The target is a PepSY domain-containing protein from Nitrococcus mobilis.

Target sequence: MFAVMRNRFTGLALLLLGSLTHAEELDQDDARRLLEAGAIRPLSVILQTAQATRPGRVLEVELERESGQVIYEVEVIDRRGRIWELHIDAATGRLLRTEREK

Starting antibody Fv, numbered sequentially along each chain: VH: EVQLVESGGDLVKPGGSLKLSCAASGFDFFEYFMSWVRQTPDKRLEWVATIGQVGGPPYYPDTVKGRFTISRDNAKNTLYLQMSSLKSEDTAMYYCTRILEEDGFIAPAWDYWGQGTSVTVSS VL: NIMMTQSPSSLAVSAGEKVTMNCKSSQSLDDDDDGDDDVAWYQQKPGQSPKLLIYWDDTLASGVPDRFTGSGSGTDFTLTISSVQTEDLAVYYCHQGPLRRPSTFGGGTKLEIK

Computed backbone of the complex, before any changes:
């Protein structure tokens, strides 16, 4: 906690410490609750979008809240060994953006 | 043996509706992305719709988006294309197609095609 | 959308000859953030449905004779038939597209046997 905040908020940040991130990682209990409430699509739909975007093997899946929007971040390695991070709207299953990582 | 058999093609007037079906057999239908691809009278091929294993969200080109709906019933091994607001430009042979999967990787290619069902939109 | 342009539109050759036909994309297919765009090739014999020949640019589909070869990268792709057989009379189509954005076919190359 202490070291992480030192890197992002020199001087000024100490005045507004509680509101310094735009994304919040959600855990499995959060995901289950949101799914049961109908607020997000099943993971199978999210992985279908990922596979259609970048066919490959899923390395990591994270659920985040970013500026009020719930987003799945899916890391995929394709058949050529390239690693991609896909950002998918959890409520709709729609691809938002793709980033090459390696 | 993989088989894809389309049905439901007909002669319809502009503005009409039509539902195509594709019966799949010889493979585990629920494991595959499926598409409709059409061939117009001038022999050009055009992709029409793709649907994933669990049904949604489907993908469409702008030319049919909002007018066509792809769907599937995995219990019946059947793919559907609901067409509405039909135009003369929709006149084509409509093929049911399967997306290739190799070693867990989907290829952007169709490894099996049905024989097609003919749709004619004419006054 | 990416356009695929095929050339020639038609050609006629004698059995046993080597044939090369071309497909050019309007944009490079290699470094695309939207997906991995690879070229596939299809054969359509008279009165038949299209049949997959090549996918991922150069991978031979199951059951396709090895006289068919796909090659190319970037914007320029070729299908080569090393020794044409009479049963190769067909129209040949190239295709590109990831599953989630519009895929497109070339206009086709008609191969005739003299």
């Amino acid at each position: 906690m202490f070291a992480v905040m030192r890197n992002r908020f020199t001087g000024l940040a100490l005045l507004l410490l509680g509101s310094l991130t735009h994304a919040e990682e959600l855990d499995q209990d959060d995901a289950r609750r949101l799914l049961e409430a109908g607020a997000i699509r099943p993971l199978s739909v999210i992985l279908q979008t990922a596979q259609a975007t970048r066919p490959g093997r899923v390395l990591e899946v994270e659920l985040e809240r970013e500026s009020g929007q719930v987003i799945y971040e899916v890391e995929v390695i394709d058949r050529r060994g390239r690693i991609w991070e896909l950002h998918i709207d959890a409520a709709t299953g729609r691809l938002l953006r793709t980033e090459r990582e390696k | 043996e993989v088989q894809l058999v389309e049905s439901g093609g007909d002669l319809v007037k502009p503005g009409g509706s039509l539902k195509l079906s594709c019966a799949a057999s010889g493979f585990d239908f629920f494991e595959y992305f499926m598409s409709w691809v059409r061939q117009t009278p001038d022999k050009r091929l055009e992709w029409v719709a793709t649907i994933g294993q669990v049904g949604g969200p489907p993908y469409y080109p702008d030319t049919v988006k909002g007018r066509f709906t792809i769907s599937r019933d995995n219990a019946k091994n059947t793919l559907y294309l609901q067409m509405s607001s039909l135009k003369s430009e929709d006149t084509a042979m409509y093929y049911c197609t399967r997306i290739l999967e190799e070693d867990g990787f989907i290829a952007p290619a169709w490894d099996y095609w049905g024989q097609g069902t003919s749709v004619t939109v004419s006054s | 959308n990416i356009m695929m342009t095929q050339s020639p539109s038609s050609l006629a050759v004698s059995a046993g000859e080597k044939v090369t036909m071309n497909c050019k994309s309007s944009q490079s297919l290699d470094d695309d953030d939207d997906g991995d765009d690879d070229v596939a090739w299809y054969q359509q014999k008279p009165g038949q449905s299209p049949k997959l020949l090549i996918y991922w640019d150069d991978t031979l589909a199951s059951g396709v004779p090895d006289r068919f070869t796909g090659s190319g990268s970037g914007t320029d792709f070729t299908l080569t038939i090393s020794s044409v057989q009479t049963e190769d009379l067909a129209v040949y189509y190239c295709h590109q597209g990831p599953l989630r954005r519009p895929s497109t076919f070339g206009g086709g190359t008609k191969l005739e046997i003299k």

All structures and binding effects here are computed, and none has been measured in the lab.

## Variant 1: CDR-H2 glycines

What happens on mutating heavy Gly52 to Leu and heavy Gly56 to Val? Both glycines only graze target Gln48.

Prediction: The variant is expected to bind worse, so the starting design remains the incumbent. No reliable pose emerges, but this loop may lack room for side chains.

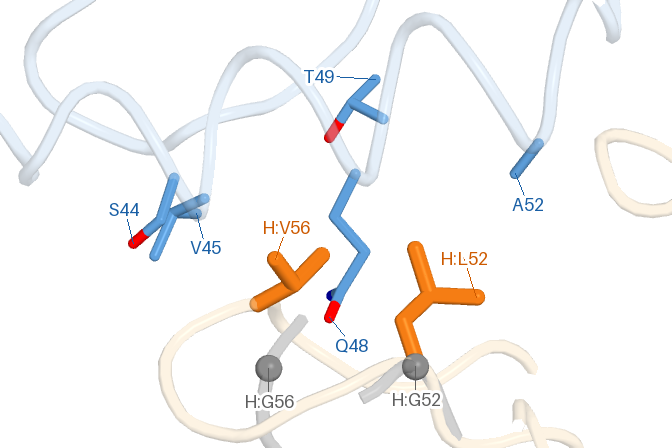
Heavy Gly52 to Leu and Gly56 to Val, overlaid on the incumbent's pose near target Gln48, with old side chains gray, new ones orange and target residues blue. The close-ups each come from a single predicted structure, whose polar contacts are dashed; the text goes by what most predictions agree on, which may be fewer bonds.

## Variant 2: Bulk and charge

What about heavy Gly52 to Val with light Asp38 to Asn? The glycine brushes target Gln48, while the aspartate forms salt bridges with target Arg79 and Arg80.

Prediction: Computed affinity is far lower. The pose is uncertain, though neutral Asn would give up that charge pairing.

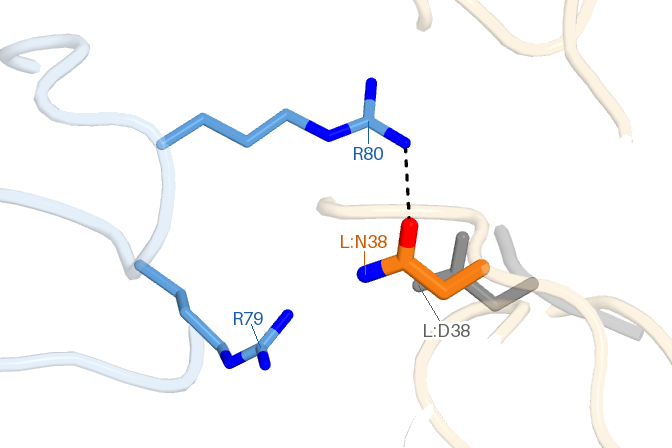
Light Asp38 to Asn, beside target Arg79 and Arg80.

## Variant 3: Glancing contacts

Do heavy Gly55 to Val and light Asp33 to Ser matter? The glycine skims target Gln48, and the aspartate hardly reaches target Arg54, Trp84 and Thr98.

Prediction: The pair is expected to hurt. With no dependable pose, these faint contacts do not explain why.

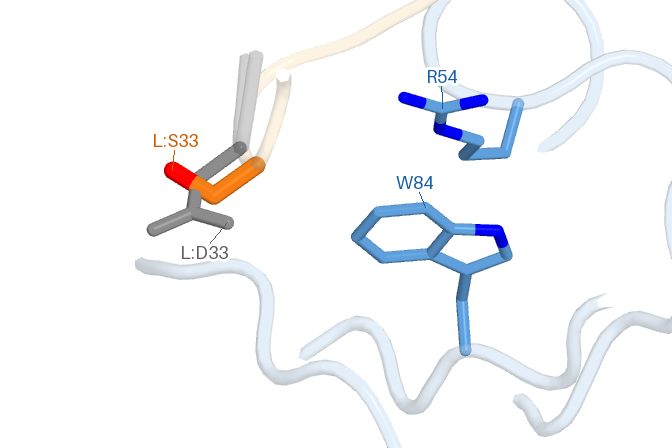
Light Asp33 to Ser, near target Arg54 and Trp84.

## Variant 4: CDR-H2 and CDR-L1

How do heavy Gly56 to His and light Asp32 to Ile fare? The glycine grazes target Gln48, and the aspartate has a backbone hydrogen bond with target Arg54.

Prediction: Binding is expected to be much worse. The geometry is unresolved, but crowding or lost negative charge could contribute.

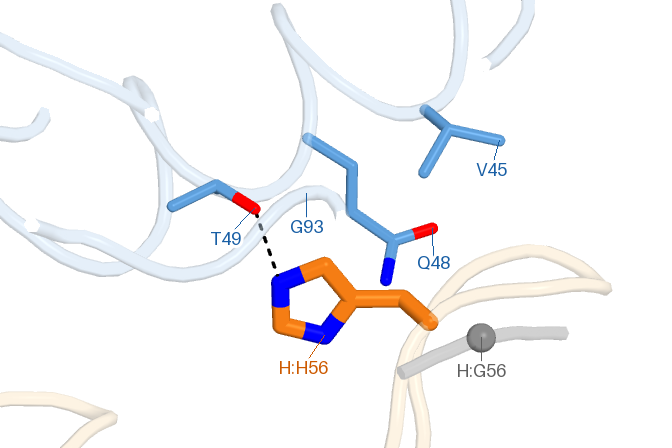
Heavy Gly56 to His, near target Val45, Gln48 and Gly93.

## Variant 5: Moving a charge

Suppose we mutate heavy Phe33 to Glu and light Asp38 to Asn? The ring rests against target Gln48 and Ala52, and the acid pairs with target Arg79 and Arg80.

Prediction: This is expected to be strongly deleterious. No clear pose results, and both packing and salt bridges probably suffer.

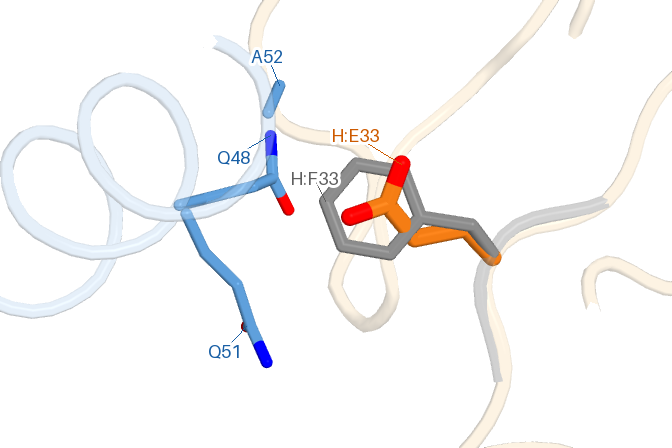
Heavy Phe33 to Glu, overlaid on the incumbent's pose near target Gln48, Gln51 and Ala52.

## Variant 6: Facing the helix

What follows from heavy Phe33 to Gln and heavy Val54 to Leu? The ring covers target Gln48 and Ala52. The valine meets target Ser44 and Val45 and has a backbone hydrogen bond with Gln48.

Prediction: Modeled affinity is much lower, without a trustworthy pose. Flexible, polar Gln may be a poor substitute for a flat ring against this helix.

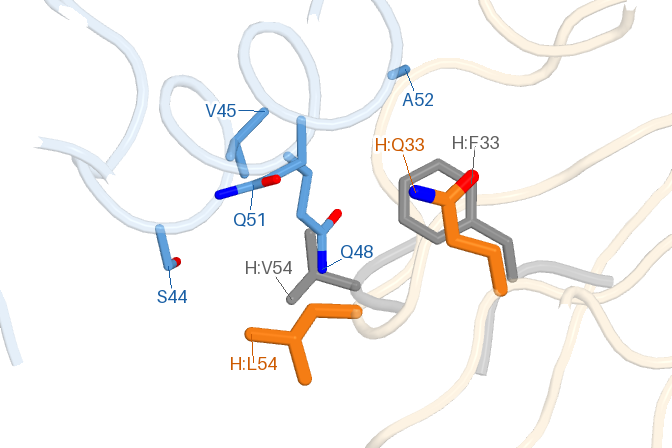
Heavy Phe33 to Gln and Val54 to Leu, along target Val45, Gln48 and Ala52.

## Variant 7: Hydrophobic size

What do heavy Val54 to Met and heavy Phe105 to Ala do? The valine touches target Ser44, Val45 and Gln48, while the ring lies across target Gly56, Arg57, Asp78 and Arg79.

Prediction: They are predicted to diminish binding sharply. Placement is uncertain, but Ala is probably too small to cover the ring's patch.

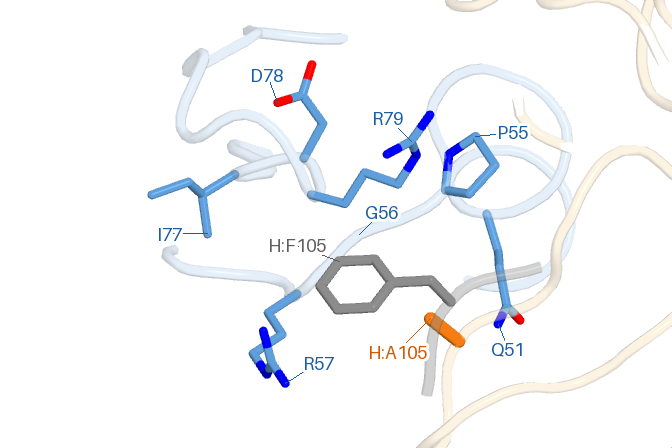
Heavy Phe105 to Ala, overlaid on the incumbent's pose near target Gly56, Arg57 and Arg79.

## Variant 8: Amide side chains

How about heavy Ile106 to Asn and light Asp36 to Gln? The isoleucine contacts target Gln51 and Pro55. The aspartate pairs with target Arg80 and Arg82 but sits near the like-charged Asp78.

Prediction: The variant is expected to bind far worse, and its pose is unsettled. Lost packing and salt bridges may outweigh any relief from repulsion.

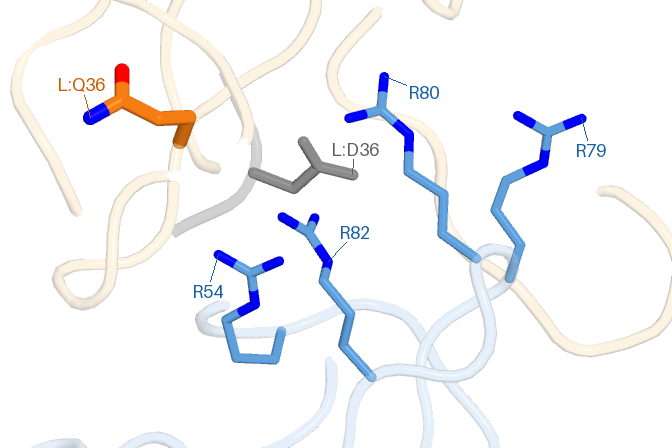
Light Asp36 to Gln, near target Arg54, Arg80 and Arg82.

## Variant 9: Hydroxyl groups

What if we mutate heavy Phe33 to Ser and heavy Val54 to Thr? Together the originals cover target Ser44, Val45, Gln48 and Ala52.

Prediction: Expected affinity is far lower. There is no firm pose, though a smaller hydrophobic surface is a plausible cause.

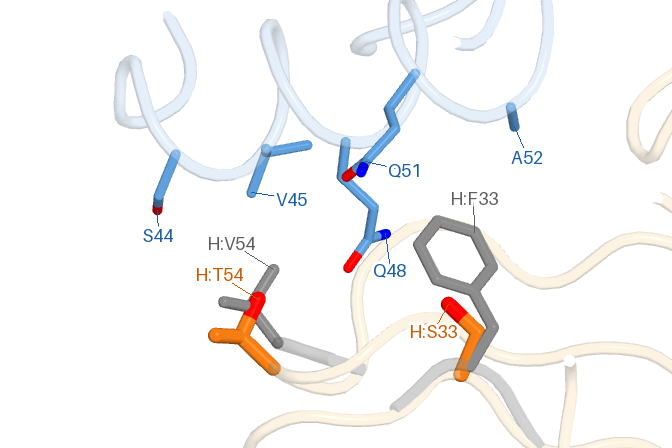
Heavy Phe33 to Ser and Val54 to Thr, overlaid on the incumbent's pose near target Val45, Gln48 and Ala52.

## Variant 10: Aromatic rings

What comes of heavy Gly52 to Phe and heavy Ile106 to Tyr? The glycine just reaches target Gln48, and the isoleucine leans on target Gln51 and Pro55.

Prediction: The mutations are expected to hurt, leaving the starting design as incumbent. The rings cannot be placed reliably and may be too bulky.

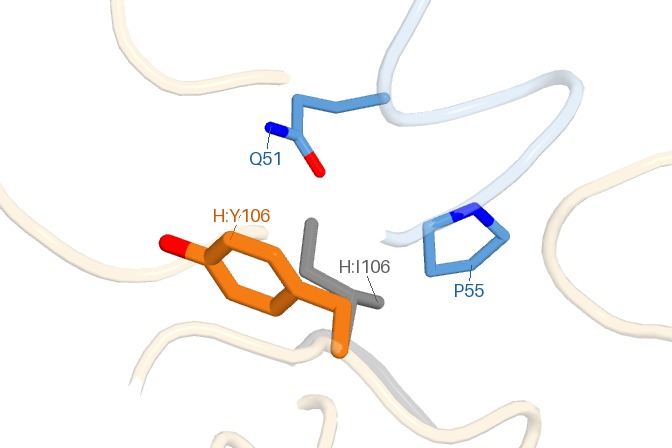
Heavy Ile106 to Tyr, beside target Gln51 and Pro55.

## Variant 11: CDR-L3 neighbors

How do light Leu99 to Ile and light Arg100 to Ser fare? The leucine touches target Ala52, and the arginine lies against target Thr53 and Leu95.

Prediction: This variant is predicted to bind better and becomes the incumbent. Light Ile99 keeps the contact with target Ala52. Light Ser100 also settles against that alanine, hydrogen bonding to its backbone through both backbone and side chain. These bonds plausibly anchor the loop, although heavy Ile106 loosens from target Gln51 and neither mutation is tested alone.

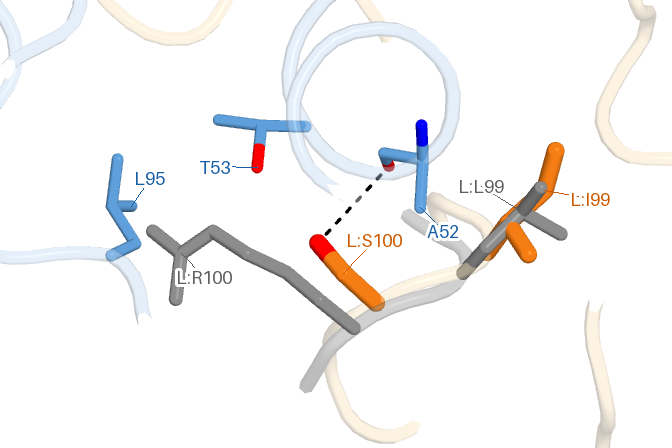
Light Leu99 to Ile and Arg100 to Ser, near target Ala52, Thr53 and Leu95.

## Variant 12: CDR-H2 and CDR-H3

What about heavy Gln53 to His with heavy Phe105 to Gln? The glutamine has a backbone hydrogen bond with target Gln48, and the ring spans target Gly56, Arg57, Asp78 and Arg79.

Prediction: The pair is expected to be highly deleterious. Heavy His53 keeps the backbone bond, but heavy Gln105 packs only against target Gly56. Among other shifts, light Asp38 loses target Arg80 while light Asp32 gains a salt bridge with target Arg100. The gains probably cannot replace the ring's broad contact.

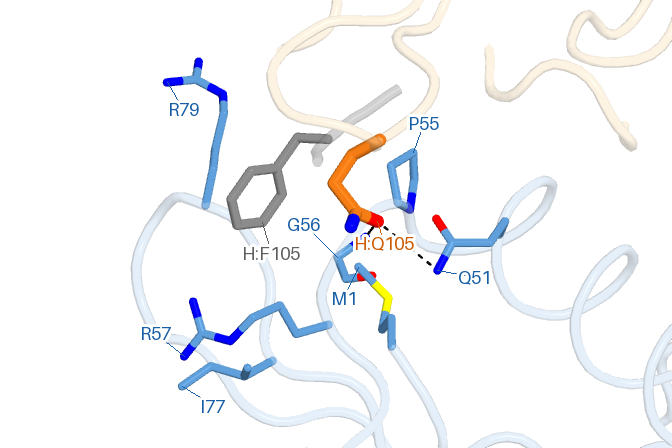
Heavy Phe105 to Gln, near target Gly56, Arg57 and Arg79.

## Variant 13: Aliphatic swaps

What do heavy Pro57 to Val and heavy Ile106 to Leu change? The proline skims target Val45, Thr92 and Gly93, and the isoleucine now only brushes target Gln51 and Pro55.

Prediction: Computed affinity is higher, and both mutations carry forward. Heavy Val57 packs against target Gly93 and Arg94, and heavy Leu106 against target Gln51 and Pro55. The new shapes seem to turn glancing contacts into snug ones.

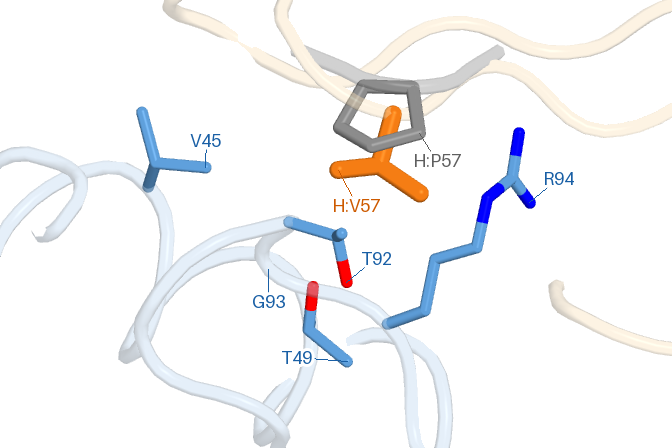
Heavy Pro57 to Val, beside target Gly93 and Arg94.

## Variant 14: Branched side chains

What is the effect of heavy Val54 to Thr and heavy Phe105 to Ile? The valine rests on target Ser44 and Val45, and the ring on target Gly56, Arg57, Asp78 and Arg79.

Prediction: The combination is predicted to be neutral, so the incumbent stays. Heavy Thr54 packs against target Gln48 and adds a hydrogen bond to it, while heavy Gly55 loses its own. Heavy Ile105 meets target Pro55 and Gly56. Gains and losses may cancel, and a sizable aliphatic side chain appears tolerable here.

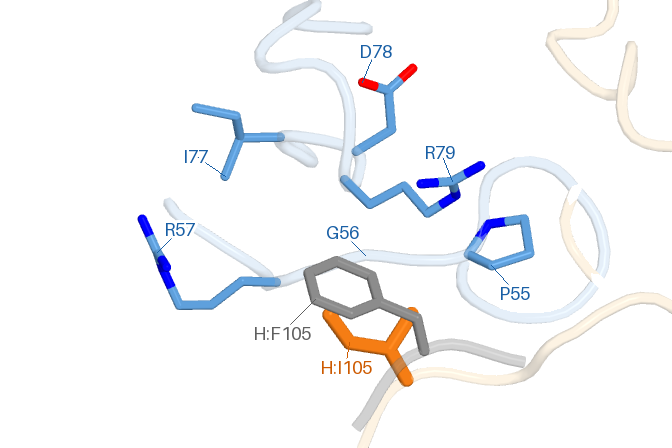
Heavy Phe105 to Ile, near target Pro55, Gly56 and Arg79.

## Variant 15: A ring and a hydroxyl

Suppose we mutate heavy Gly52 to Phe and light Asp34 to Ser? The originals make only faint contact with target Gln48 and Arg54, respectively.

Prediction: Binding is expected to diminish greatly. Heavy Phe52 presses against target Gln48, Thr49 and Ala52, and light Asp37 gains a salt bridge with target Arg80. However, heavy Val54 leaves target Ser44 and Val45, and heavy Gly55 loses its bond to Gln48. The ring may pry its own loop off the helix.

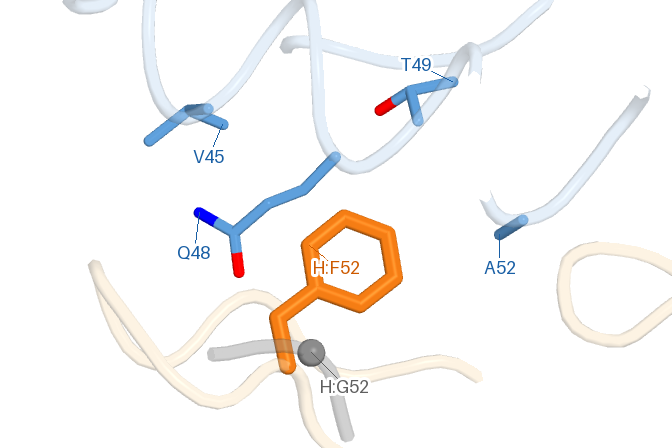
Heavy Gly52 to Phe, against target Gln48, Thr49 and Ala52.

## Variant 16: Aromatic positions

What happens with heavy Phe33 to Tyr and light Trp56 to Asp? The phenylalanine sits on target Gln48 and Ala52, and the tryptophan against target Arg79.

Prediction: Modeled affinity is far lower, with no credible pose. An acid may not replace a broad ring against arginine, or the added hydroxyl may fit poorly.

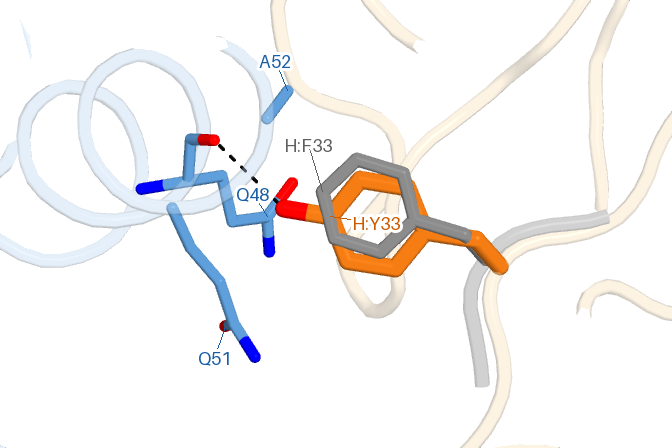
Heavy Phe33 to Tyr, near target Gln48, Gln51 and Ala52.

## Variant 17: On and off the interface

How does heavy Val54 to Thr fare alongside light Leu29 to Tyr? The valine touches target Ser44 and Val45 and has a backbone bond with Gln48. The leucine makes no lasting target contact.

Prediction: The pair is predicted to boost binding and joins the incumbent. Heavy Thr54 keeps the backbone bond and trades the packing for a side-chain hydrogen bond to target Gln48. Heavy Gly56 replaces heavy Gly55 in bonding to that glutamine, heavy Phe33 reaches target Gln51, and light Asp34 pairs with target Arg82. Light Tyr29 has no steady target contact but may reshape its loop. Since heavy Thr54 also appears in variants 9 and 14, any benefit probably depends on its partners.

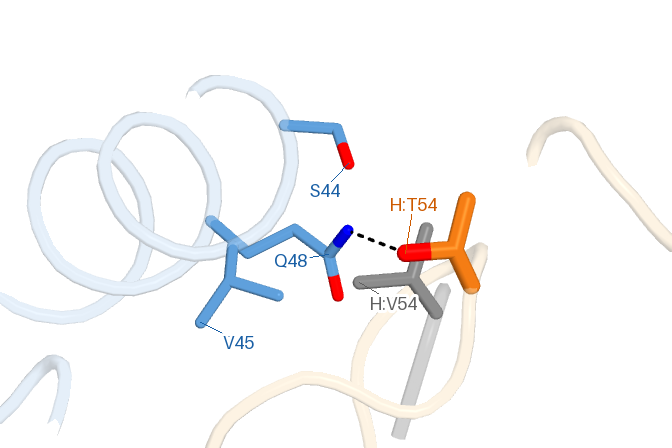
Heavy Val54 to Thr, beside target Ser44, Val45 and Gln48.

## What this target wants

The best design, variant 17, is predicted to bind far better than the start. It carries heavy Thr54, Val57 and Leu106 with light Tyr29, Ile99 and Ser100.

Final sequence: VH: EVQLVESGGDLVKPGGSLKLSCAASGFDFFEYFMSWVRQTPDKRLEWVATIGQTGGVPYYPDTVKGRFTISRDNAKNTLYLQMSSLKSEDTAMYYCTRILEEDGFLAPAWDYWGQGTSVTVSS VL: NIMMTQSPSSLAVSAGEKVTMNCKSSQSYDDDDDGDDDVAWYQQKPGQSPKLLIYWDDTLASGVPDRFTGSGSGTDFTLTISSVQTEDLAVYYCHQGPISRPSTFGGGTKLEIK

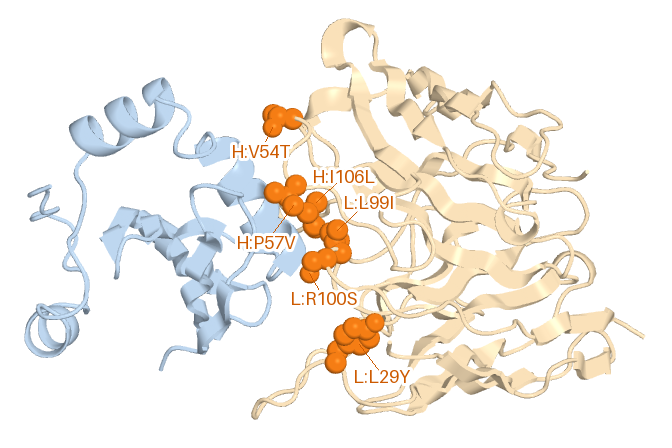
The final complex, with the target pale blue, the binder pale orange and mutated side chains as orange spheres.

At the target's helix, the predictions favor hydrogen bonds from heavy Gln53, Thr54 and Gly56 to target Gln48, with the ring of heavy Phe33 alongside. Target Ala52 suits a small hydrogen-bonding partner, light Ser100, flanked by light Ile99 and heavy Tyr59.

Nearby, they favor medium aliphatic side chains at heavy 57 and 106, a large hydrophobic one at heavy 105, and light Trp56 against target Arg79. The basic patch of target Arg54, Arg82 and Arg100 suits acids, here light Asp30, Asp34 and Asp36.

They disfavor enlarging heavy Gly52, Gly55 or Gly56, replacing heavy Phe33, putting small or polar residues at heavy 105 or polar ones at heavy 106, and neutralizing CDR-L1 aspartates. Because every mutation comes paired with another, these preferences remain inferences.